# Nanobody substitutions at the RsfS interface

The target is ribosomal silencing factor RsfS.

Target sequence: MPKKKLITIIKDCLEEMKAQDTVILDIKDKSSIADYMVVSSGTSTRHVSSIADKIQRTLKTSSCKNIKVEGLQNCDWVLIDALDVIVNIFKPEVREFYMIEKIWSENLVLDTKKSLGT

Starting nanobody, numbered sequentially along its chain: EVQLLESGGGEVQPGGSLRLSCAASGFPFFLLPMSWYRQAPGKQREWVSTINLNGNTDYAESVKGRFTISRDNAKNTLYLQMSSLRAEDTAVYYCAKGAPTFDGGPGVEVDYWGQGTLVTVKP

Predicted starting complex, target first:
Amino acid sequence: MPKKKLITIIKDCLEEMKAQDTVILDIKDKSSIADYMVVSSGTSTRHVSSIADKIQRTLKTSSCKNIKVEGLQNCDWVLIDALDVIVNIFKPEVREFYMIEKIWSENLVLDTKKSLGT
Amino acid sequence: EVQLLESGGGEVQPGGSLRLSCAASGFPFFLLPMSWYRQAPGKQREWVSTINLNGNTDYAESVKGRFTISRDNAKNTLYLQMSSLRAEDTAVYYCAKGAPTFDGGPGVEVDYWGQGTLVTVKP
């Protein structure tokens, strides 16, 4: 599956499920594991679980095999490994605690807007 | 598939040093807490050290000041530098992958273990 189609499918799932504060980070130069990291929030453990479930089901019906999901026991933080794209769905307080999008660069949020728009 | 392959174990004299390595694959290593555990003969597996995704480290009291955990995210490799080794450090040492959790300290939920590498400190 093309990487841009994969990201579009994930973005559409996040919008449909009303996930909050979605950020897409280009990590090709910072990791050999994946090209993009998606970070987003659900308002509760149930919401995080529902978002993760929607993404899993949608990717499976789109012929994206070998998806690995971790963190479903507590749903404070769910990690979806879709090979070229890694998706992180957090409760907001967990996201603030780790601030994983800032670990990689102070400018990644600003660069994400430039990368997506222009 | 998650794979954790430990190496670097062996025999060493008291006061000696060893460096353990754990080559990791099949998961996004850089986002997850990684730990070392050990199990001496006839004893329960015990936590040794954890390094969190943000680089914070923590150690069992018995190894503080002697062991240093580190990671190289570019190489997907976890390390344990052991120095001032004692007979009681003799054990099989296990690399352990943590699950995504809110708290990556002691008691981190381990979802995958390596096969272990034997460290023997000779009397």
């Amino acid at each position: 599956m093309p990487k841009k189609k994969l990201i579009t499918i994930i973005k559409d799932c996040l919008e449909e499920m009303k996930a909050q504060d979605t950020v897409i980070l280009d990590i090709k130069d910072k990791s050999s594991i994946a090209d993009y990291m998606v970070v987003s929030s659900g308002t509760s453990t149930r919401h995080v679980s529902s978002i993760a479930d929607k993404i899993q089901r949608t990717l499976k019906t789109s012929s994206c095999k070998n998806i690995k999901v971790e963190g479903l026991q507590n749903c404070d933080w769910v990690l979806i490994d879709a090979l070229d794209v890694i998706v992180n769905i957090f409760k907001p307080e967990v996201r603030e605690f780790y601030m994983i999008e800032k670990i990689w660069s102070e400018n990644l949020v600003l660069d994400t807007k430039k990368s997506l728009g222009t | 598939e998650v794979q954790l392959l430990e190496s670097g174990g062996g025999e060493v004299q008291p006061g000696g040093s060893l460096r353990l390595s754990c080559a990791a694959s099949g998961f996004p290593f850089f986002l997850l807490p990684m730990s070392w555990y050990r199990q001496a003969p006839g004893k329960q597996r015990e936590w040794v050290s954890t390094i969190n995704l943000n680089g914070n480290t923590d150690y069992a009291e018995s190894v503080k000041g002697r062991f240093t955990i580190s990671r190289d995210n570019a190489k997907n490799t976890l390390y344990l530098q052991m120095s001032s080794l004692r007979a009681e450090d003799t054990a099989v040492y296990y690399c352990a992958k943590g699950a995504p959790t809110f708290d990556g300290g002691p008691g981190v939920e381990v979802d995958y273990w390596g096969q272990g590498t034997l460290v023997t400190v000779k009397p």

All structures and binding effects here are model predictions, so experiments might show something different.

## The CDR1 loop

Round 1. What does p.Leu31Tyr do in the binder's CDR1?

Prediction: It is expected to destabilize the complex, so the starting sequence remains the working design. Leu31 rests against target Met37, Leu79, Ile86 and Ile100, whereas the tyrosine variant cannot be placed reliably. A bulkier ring with a polar tip probably fits this nonpolar patch poorly.

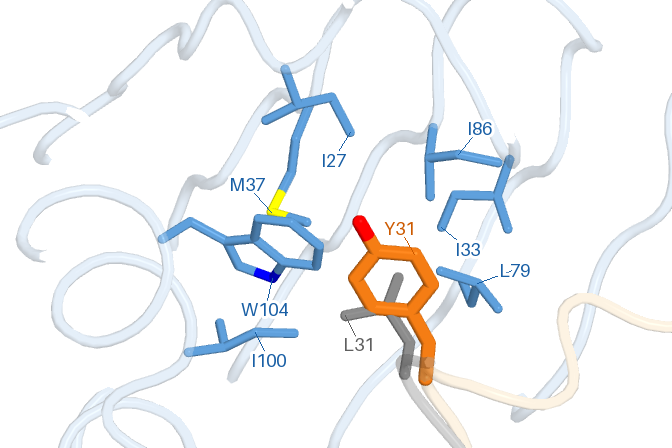
In p.Leu31Tyr, the old side chain is gray and the new one orange, with target residues including Met37, Leu79, Ile86 and Ile100 in blue. Here and below, any dashes link polar atoms that lie close in one sampled model; a bond that most other predictions lack is treated as absent in the text.

Round 2. How does p.Pro28Leu, in the same loop, fare?

Prediction: It is predicted to stabilize the complex greatly, and it enters the working design. Proline touches target Leu79 and Ile86; leucine keeps both and reaches Asp81. Binder Phe30 also gains target Ile33, while binder Leu31 loses Ile86. The longer nonpolar side chain may cover these target strands more fully.

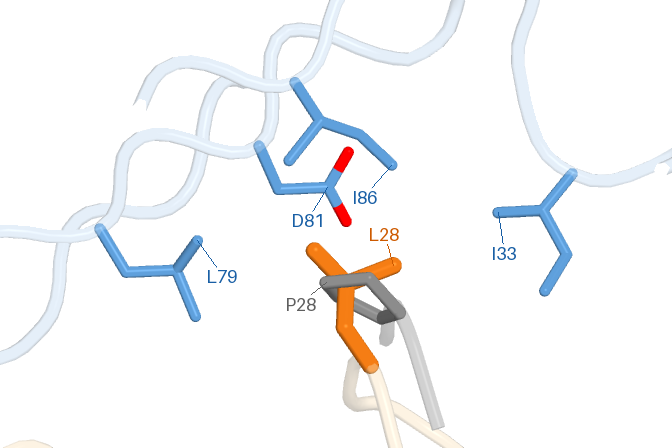
The p.Pro28Leu substitution appears beside target Ile33, Leu79, Asp81 and Ile86.

Round 3. What follows when p.Phe30Tyr adds a hydroxyl to a CDR1 ring?

Prediction: Strong destabilization is expected, and Phe30 stays. The phenylalanine lies against target Ile33, Ile86 and Trp104, but no dependable binding arrangement emerges with tyrosine. One possible reason is that these hydrophobic neighbours shield the hydroxyl from water without supplying a well-placed hydrogen-bond partner.

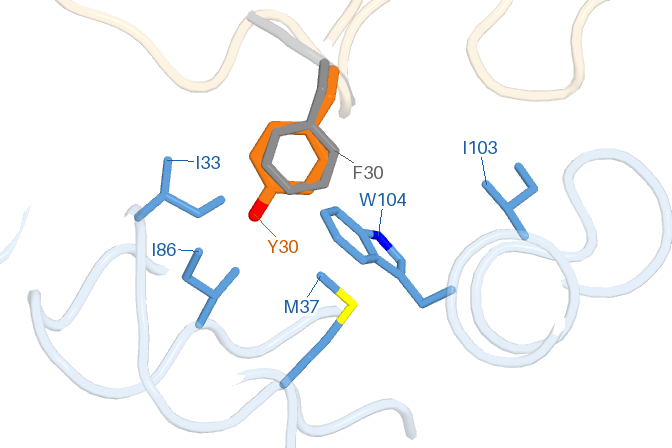
Target Ile33, Met37, Ile86, Ile103 and Trp104 are drawn around p.Phe30Tyr.

Round 4. What is the effect of an aromatic ring in CDR1 through p.Leu28Tyr?

Prediction: The complex is computed to be far less stable, so leucine is retained. Leu28 meets target Leu79, Asp81 and Ile86, while the variant's position on the target is uncertain. Tyrosine may be too large and rigid for the space leucine occupies.

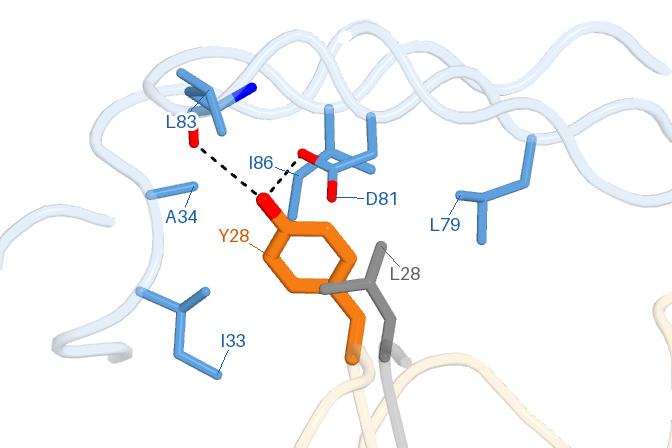
This view of p.Leu28Tyr includes target Leu79, Asp81, Leu83 and Ile86.

## CDR3 near target Glu70 and Gly71

Round 5. How does the complex respond to p.Pro100Gly in the binder's CDR3?

Prediction: This substitution is predicted to destabilize it sharply and is set aside. Pro100 sits against target Glu70, Gly71 and Trp77; with glycine, no trustworthy pose is found. Glycine removes the ring's contact surface and frees the backbone, and either change could be responsible.

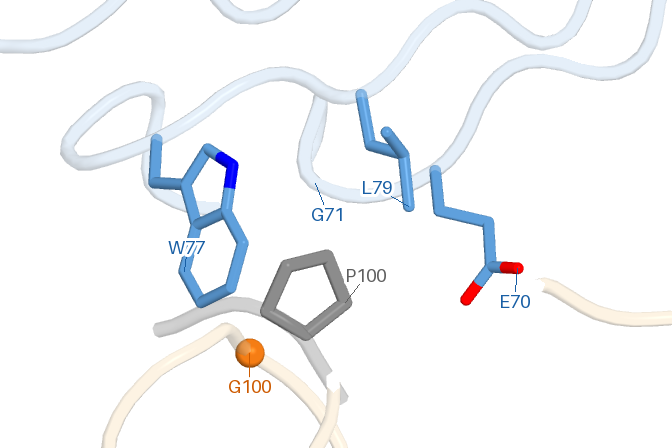
The p.Pro100Gly variant is laid onto the earlier design's pose, beside target Glu70, Gly71, Trp77 and Leu79.

Round 6. What about p.Ala99Gln, one position earlier in CDR3?

Prediction: Glutamine is expected to stabilize the complex, and it joins Leu28 in the working design. Alanine has no consistent target contact, whereas glutamine grazes target Gly71 and Gln73. Target Tyr98 gains a contact with binder Asn54 and a backbone hydrogen bond with binder Phe102, although binder Phe30 loses target Ile86. Since glutamine's own contacts are light, the benefit may be partly indirect.

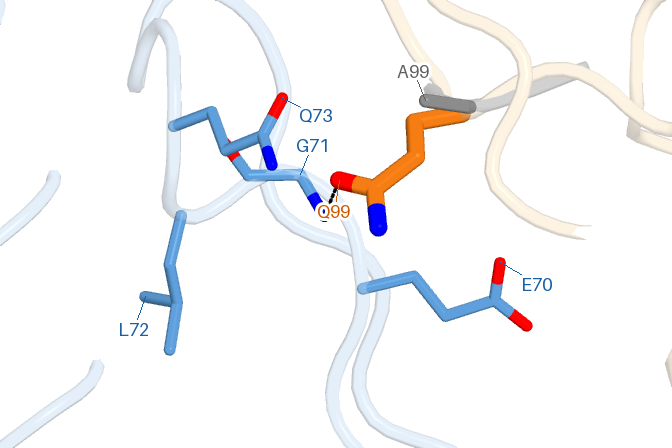
The p.Ala99Gln substitution is shown with target Glu70, Gly71, Leu72 and Gln73.

Round 7. What does glutamine do next door, as p.Pro100Gln?

Prediction: A large destabilization is computed, and the working design keeps proline. Its ring contacts target Glu70, Gly71 and Trp77, but the glutamine variant yields no reliable contacts to compare. A flexible polar chain is probably a poor replacement for a compact ring against tryptophan.

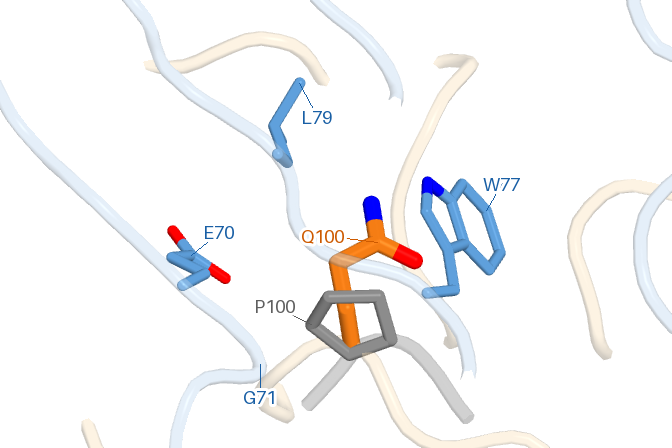
Target Glu70, Gly71, Trp77 and Leu79 accompany p.Pro100Gln.

## CDR1 and CDR3 along the target's strands

Round 8. How does the polar CDR1 substitution p.Leu28Asn compare?

Prediction: It is predicted to destabilize the complex severely and is not kept. Leucine packs against target Leu79, Asp81 and Ile86, while asparagine only brushes Ile33, Asp81 and Ile86. Binder Leu31 picks up target Ile33 and Ile86, and binder Leu32 reaches target Glu70, but the backbone hydrogen bond between binder Phe102 and target Asp76 disappears. Asparagine is broadly similar to leucine in shape, which suggests that nonpolar character matters here.

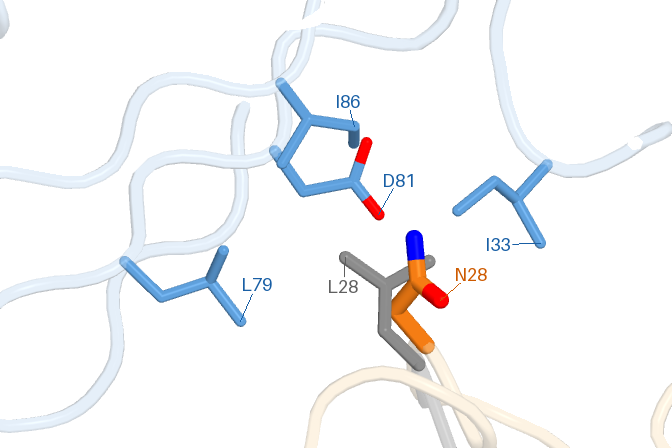
A close-up shows p.Leu28Asn with target Ile33, Leu79, Asp81 and Ile86.

Round 9. What happens with a long nonpolar side chain in CDR3, through p.Pro100Met?

Prediction: The modelled complex is greatly destabilized, so Pro100 remains. Proline's fit against target Glu70, Gly71 and Trp77 gives way to an uncertain placement of the binder. Together with glycine and glutamine, this suggests that the site depends on proline's shape or backbone restraint, which hydrophobicity alone cannot supply.

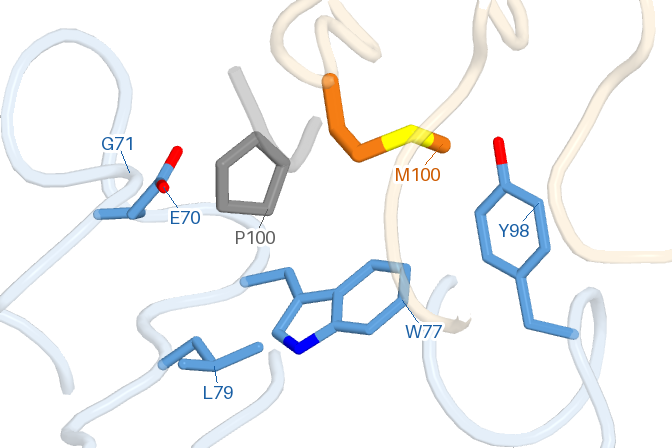
The p.Pro100Met substitution is drawn near target Glu70, Gly71, Trp77, Leu79 and Tyr98.

Round 10. What comes of p.Phe30Thr, which shortens a CDR1 side chain?

Prediction: Threonine is expected to destabilize the complex strongly and is dropped. In the working design, Phe30 contacts target Ile33 and Trp104; threonine scarcely reaches Ile33, and the binder shifts. Binder Leu31 gains target Ile33 and Ile86, while binder Phe102 loses its backbone hydrogen bond to target Asp76. With tyrosine also disfavored, this position seems to need both bulk and a wholly nonpolar side chain.

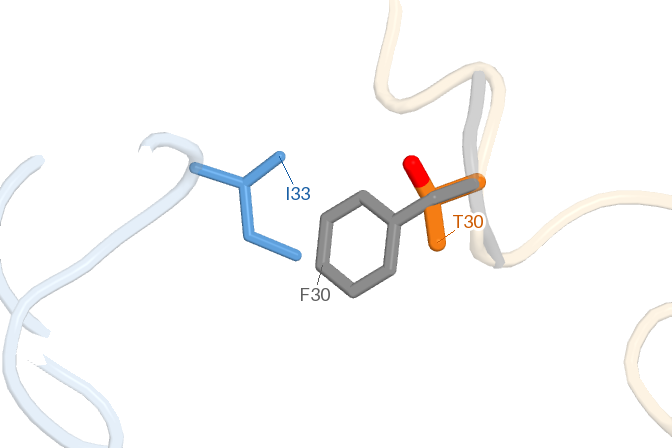
For p.Phe30Thr, the old binder is laid onto the new pose beside target Ile33.

Round 11. How does p.Val110Gln, farther along CDR3, affect the complex?

Prediction: Computed stability is essentially unchanged, and valine stays. Neither side chain makes a lasting contact with the target, which probably explains why a polar replacement matters so little here.

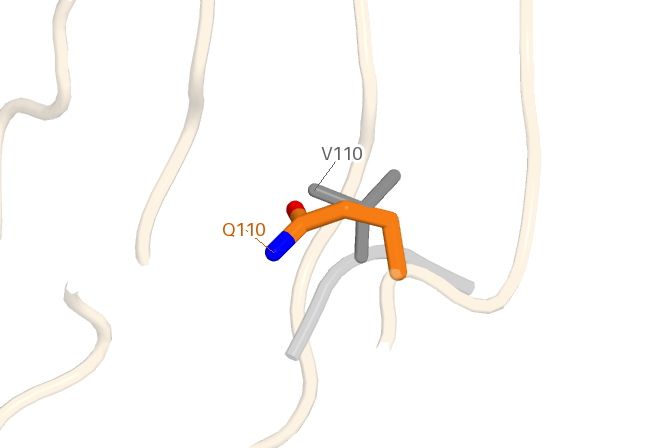
The p.Val110Gln substitution is shown with no target residue close enough to draw.

Round 12. What does p.Leu28Pro, restoring the starting CDR1 residue, do with Gln99 present?

Prediction: It is predicted to destabilize the complex, so Leu28 is kept. Proline holds on to target Leu79 and Ile86 but gives up Asp81. Binder Leu31 gains target Ile100, yet binder Asn54 and Pro100 lose target Tyr98 and Gly71, respectively, and binder Phe102 loses its backbone hydrogen bond to target Asp76. Position 28 may therefore influence how the other loops sit.

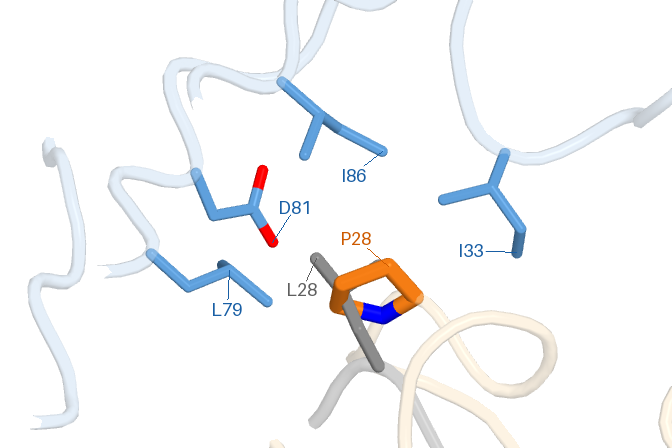
Target Ile33, Leu79, Asp81 and Ile86 frame p.Leu28Pro.

Round 13. How does a positive charge in CDR1 fare, with p.Leu28Arg?

Prediction: A large destabilization is expected, and the working design stands. Leucine's neighbours are target Leu79, Asp81 and Ile86, so a salt bridge from arginine to Asp81 might seem plausible, but the variant has no convincing pose. A long charged chain probably suits the nonpolar part of this site poorly.

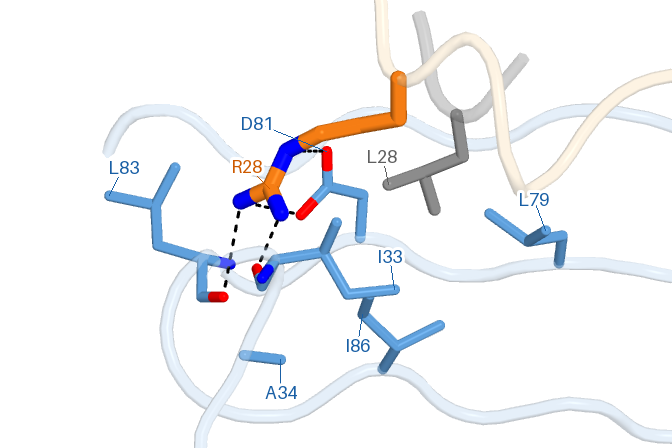
The view of p.Leu28Arg includes target Ile33, Leu79, Asp81 and Ile86.

## Polar and nonpolar contacts across the loops

Round 14. What changes with p.Thr101His in CDR3?

Prediction: The modelled complex is about as stable as before, and threonine is retained. Thr101 hydrogen-bonds to target Asn74 and Asp76; histidine lies against both but bonds only to Asp76. Each makes a backbone hydrogen bond to target Tyr98. Binder Glu109 gains a hydrogen bond to target Asn74 and binder Leu31 reaches target Ile100, while binder Phe102 loses its backbone bond to Tyr98. These gains and losses may cancel.

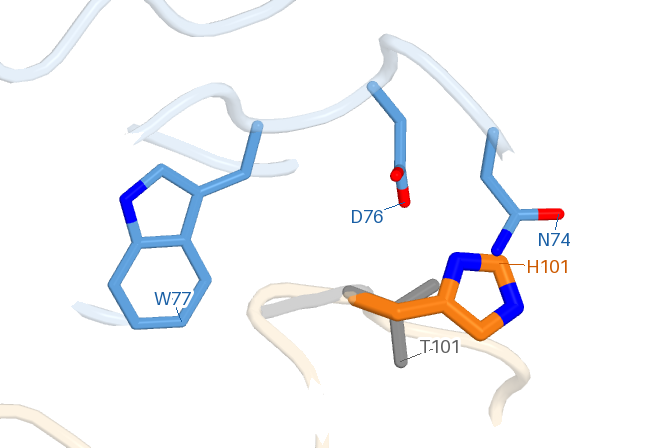
The p.Thr101His substitution appears with target Asn74, Asp76 and Trp77.

Round 15. What results when p.Leu31Ala trims a CDR1 side chain to a methyl group?

Prediction: Alanine is predicted to destabilize the complex greatly, so leucine stays. Leu31 now rests on target Leu79, and the alanine variant cannot be positioned with confidence. Since the larger tyrosine is also disfavored, leucine's intermediate size probably matters more than its sparse contacts suggest.

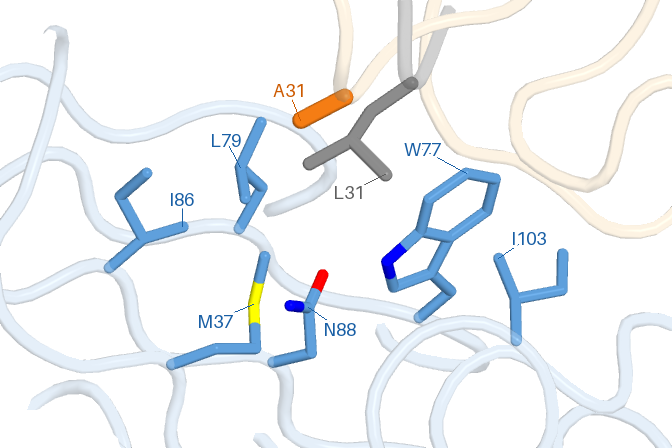
Target residues drawn around p.Leu31Ala include Met37, Trp77, Leu79 and Ile86.

Round 16. What does a small hydroxyl-bearing residue bring to CDR1 in p.Leu28Thr?

Prediction: The computed effect is strongly destabilizing, and the substitution is left out. Threonine keeps leucine's contact with target Leu79, trades packing against Asp81 for a hydrogen bond, and loses Ile86. Binder Phe30 and Leu31 gain target Ile86 and Ile100, respectively, but binder Phe102 loses its backbone bonds to target Asp76 and Tyr98. The new hydrogen bond apparently cannot repay these losses.

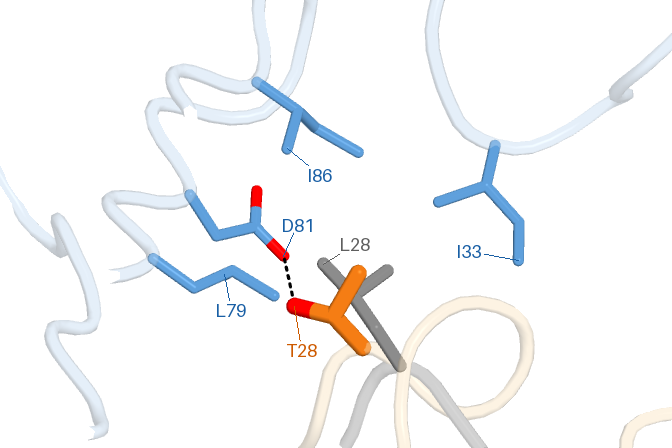
A close-up places p.Leu28Thr beside target Ile33, Leu79, Asp81 and Ile86.

Round 17. How does p.Gly104Pro, which restricts the CDR3 backbone, compare?

Prediction: Proline is predicted to stabilize the complex and enters the working design. Both residues only skim target Tyr98, so the contacts do not explain the gain. A stiffer loop may pay a smaller entropic cost on binding.

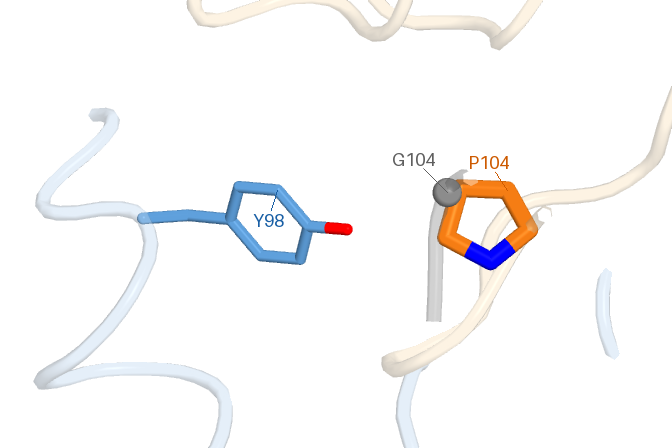
The p.Gly104Pro substitution is shown next to target Tyr98.

## The whole interface

The best design overall carries p.Pro28Leu, p.Ala99Gln and p.Gly104Pro. Its complex is predicted to be far more stable than the starting one, with moderate confidence in the modelled interface.

Final sequence: EVQLLESGGGEVQPGGSLRLSCAASGFLFFLLPMSWYRQAPGKQREWVSTINLNGNTDYAESVKGRFTISRDNAKNTLYLQMSSLRAEDTAVYYCAKGQPTFDPGPGVEVDYWGQGTLVTVKP

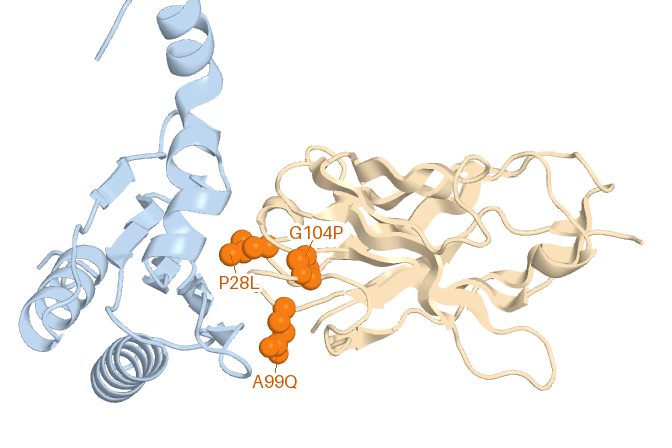
The whole final complex shows the target in pale blue and the binder in pale orange, with side chains that differ from the start as orange spheres.

In the binder's CDR1, the predictions favor nonpolar side chains of closely matched size: Leu28 against target Leu79, Asp81 and Ile86; Phe30 against target Ile33, Met37, Ile103 and Trp104; and Leu31 against target Leu79.

In CDR3, they favor Pro100 against target Glu70, Gly71 and Trp77, Gln99 beside target Gly71, and proline at 104. Binder position 101 accepts threonine or histidine, both hydrogen-bonding to target Asp76, and position 110 accepts valine or glutamine.

Other modelled contacts are untested by substitution. Binder Phe102 lies against target Val94 and Phe97, binder Lys97 forms a salt bridge with target Glu70, and CDR2 residues Asn52, Leu53 and Asn54 gather around target Tyr98.

The predictions argue against polar, charged or oversized replacements in the binder's hydrophobic CDR1 cluster, against shrinking those side chains, and against exchanging Pro100 for a flexible residue.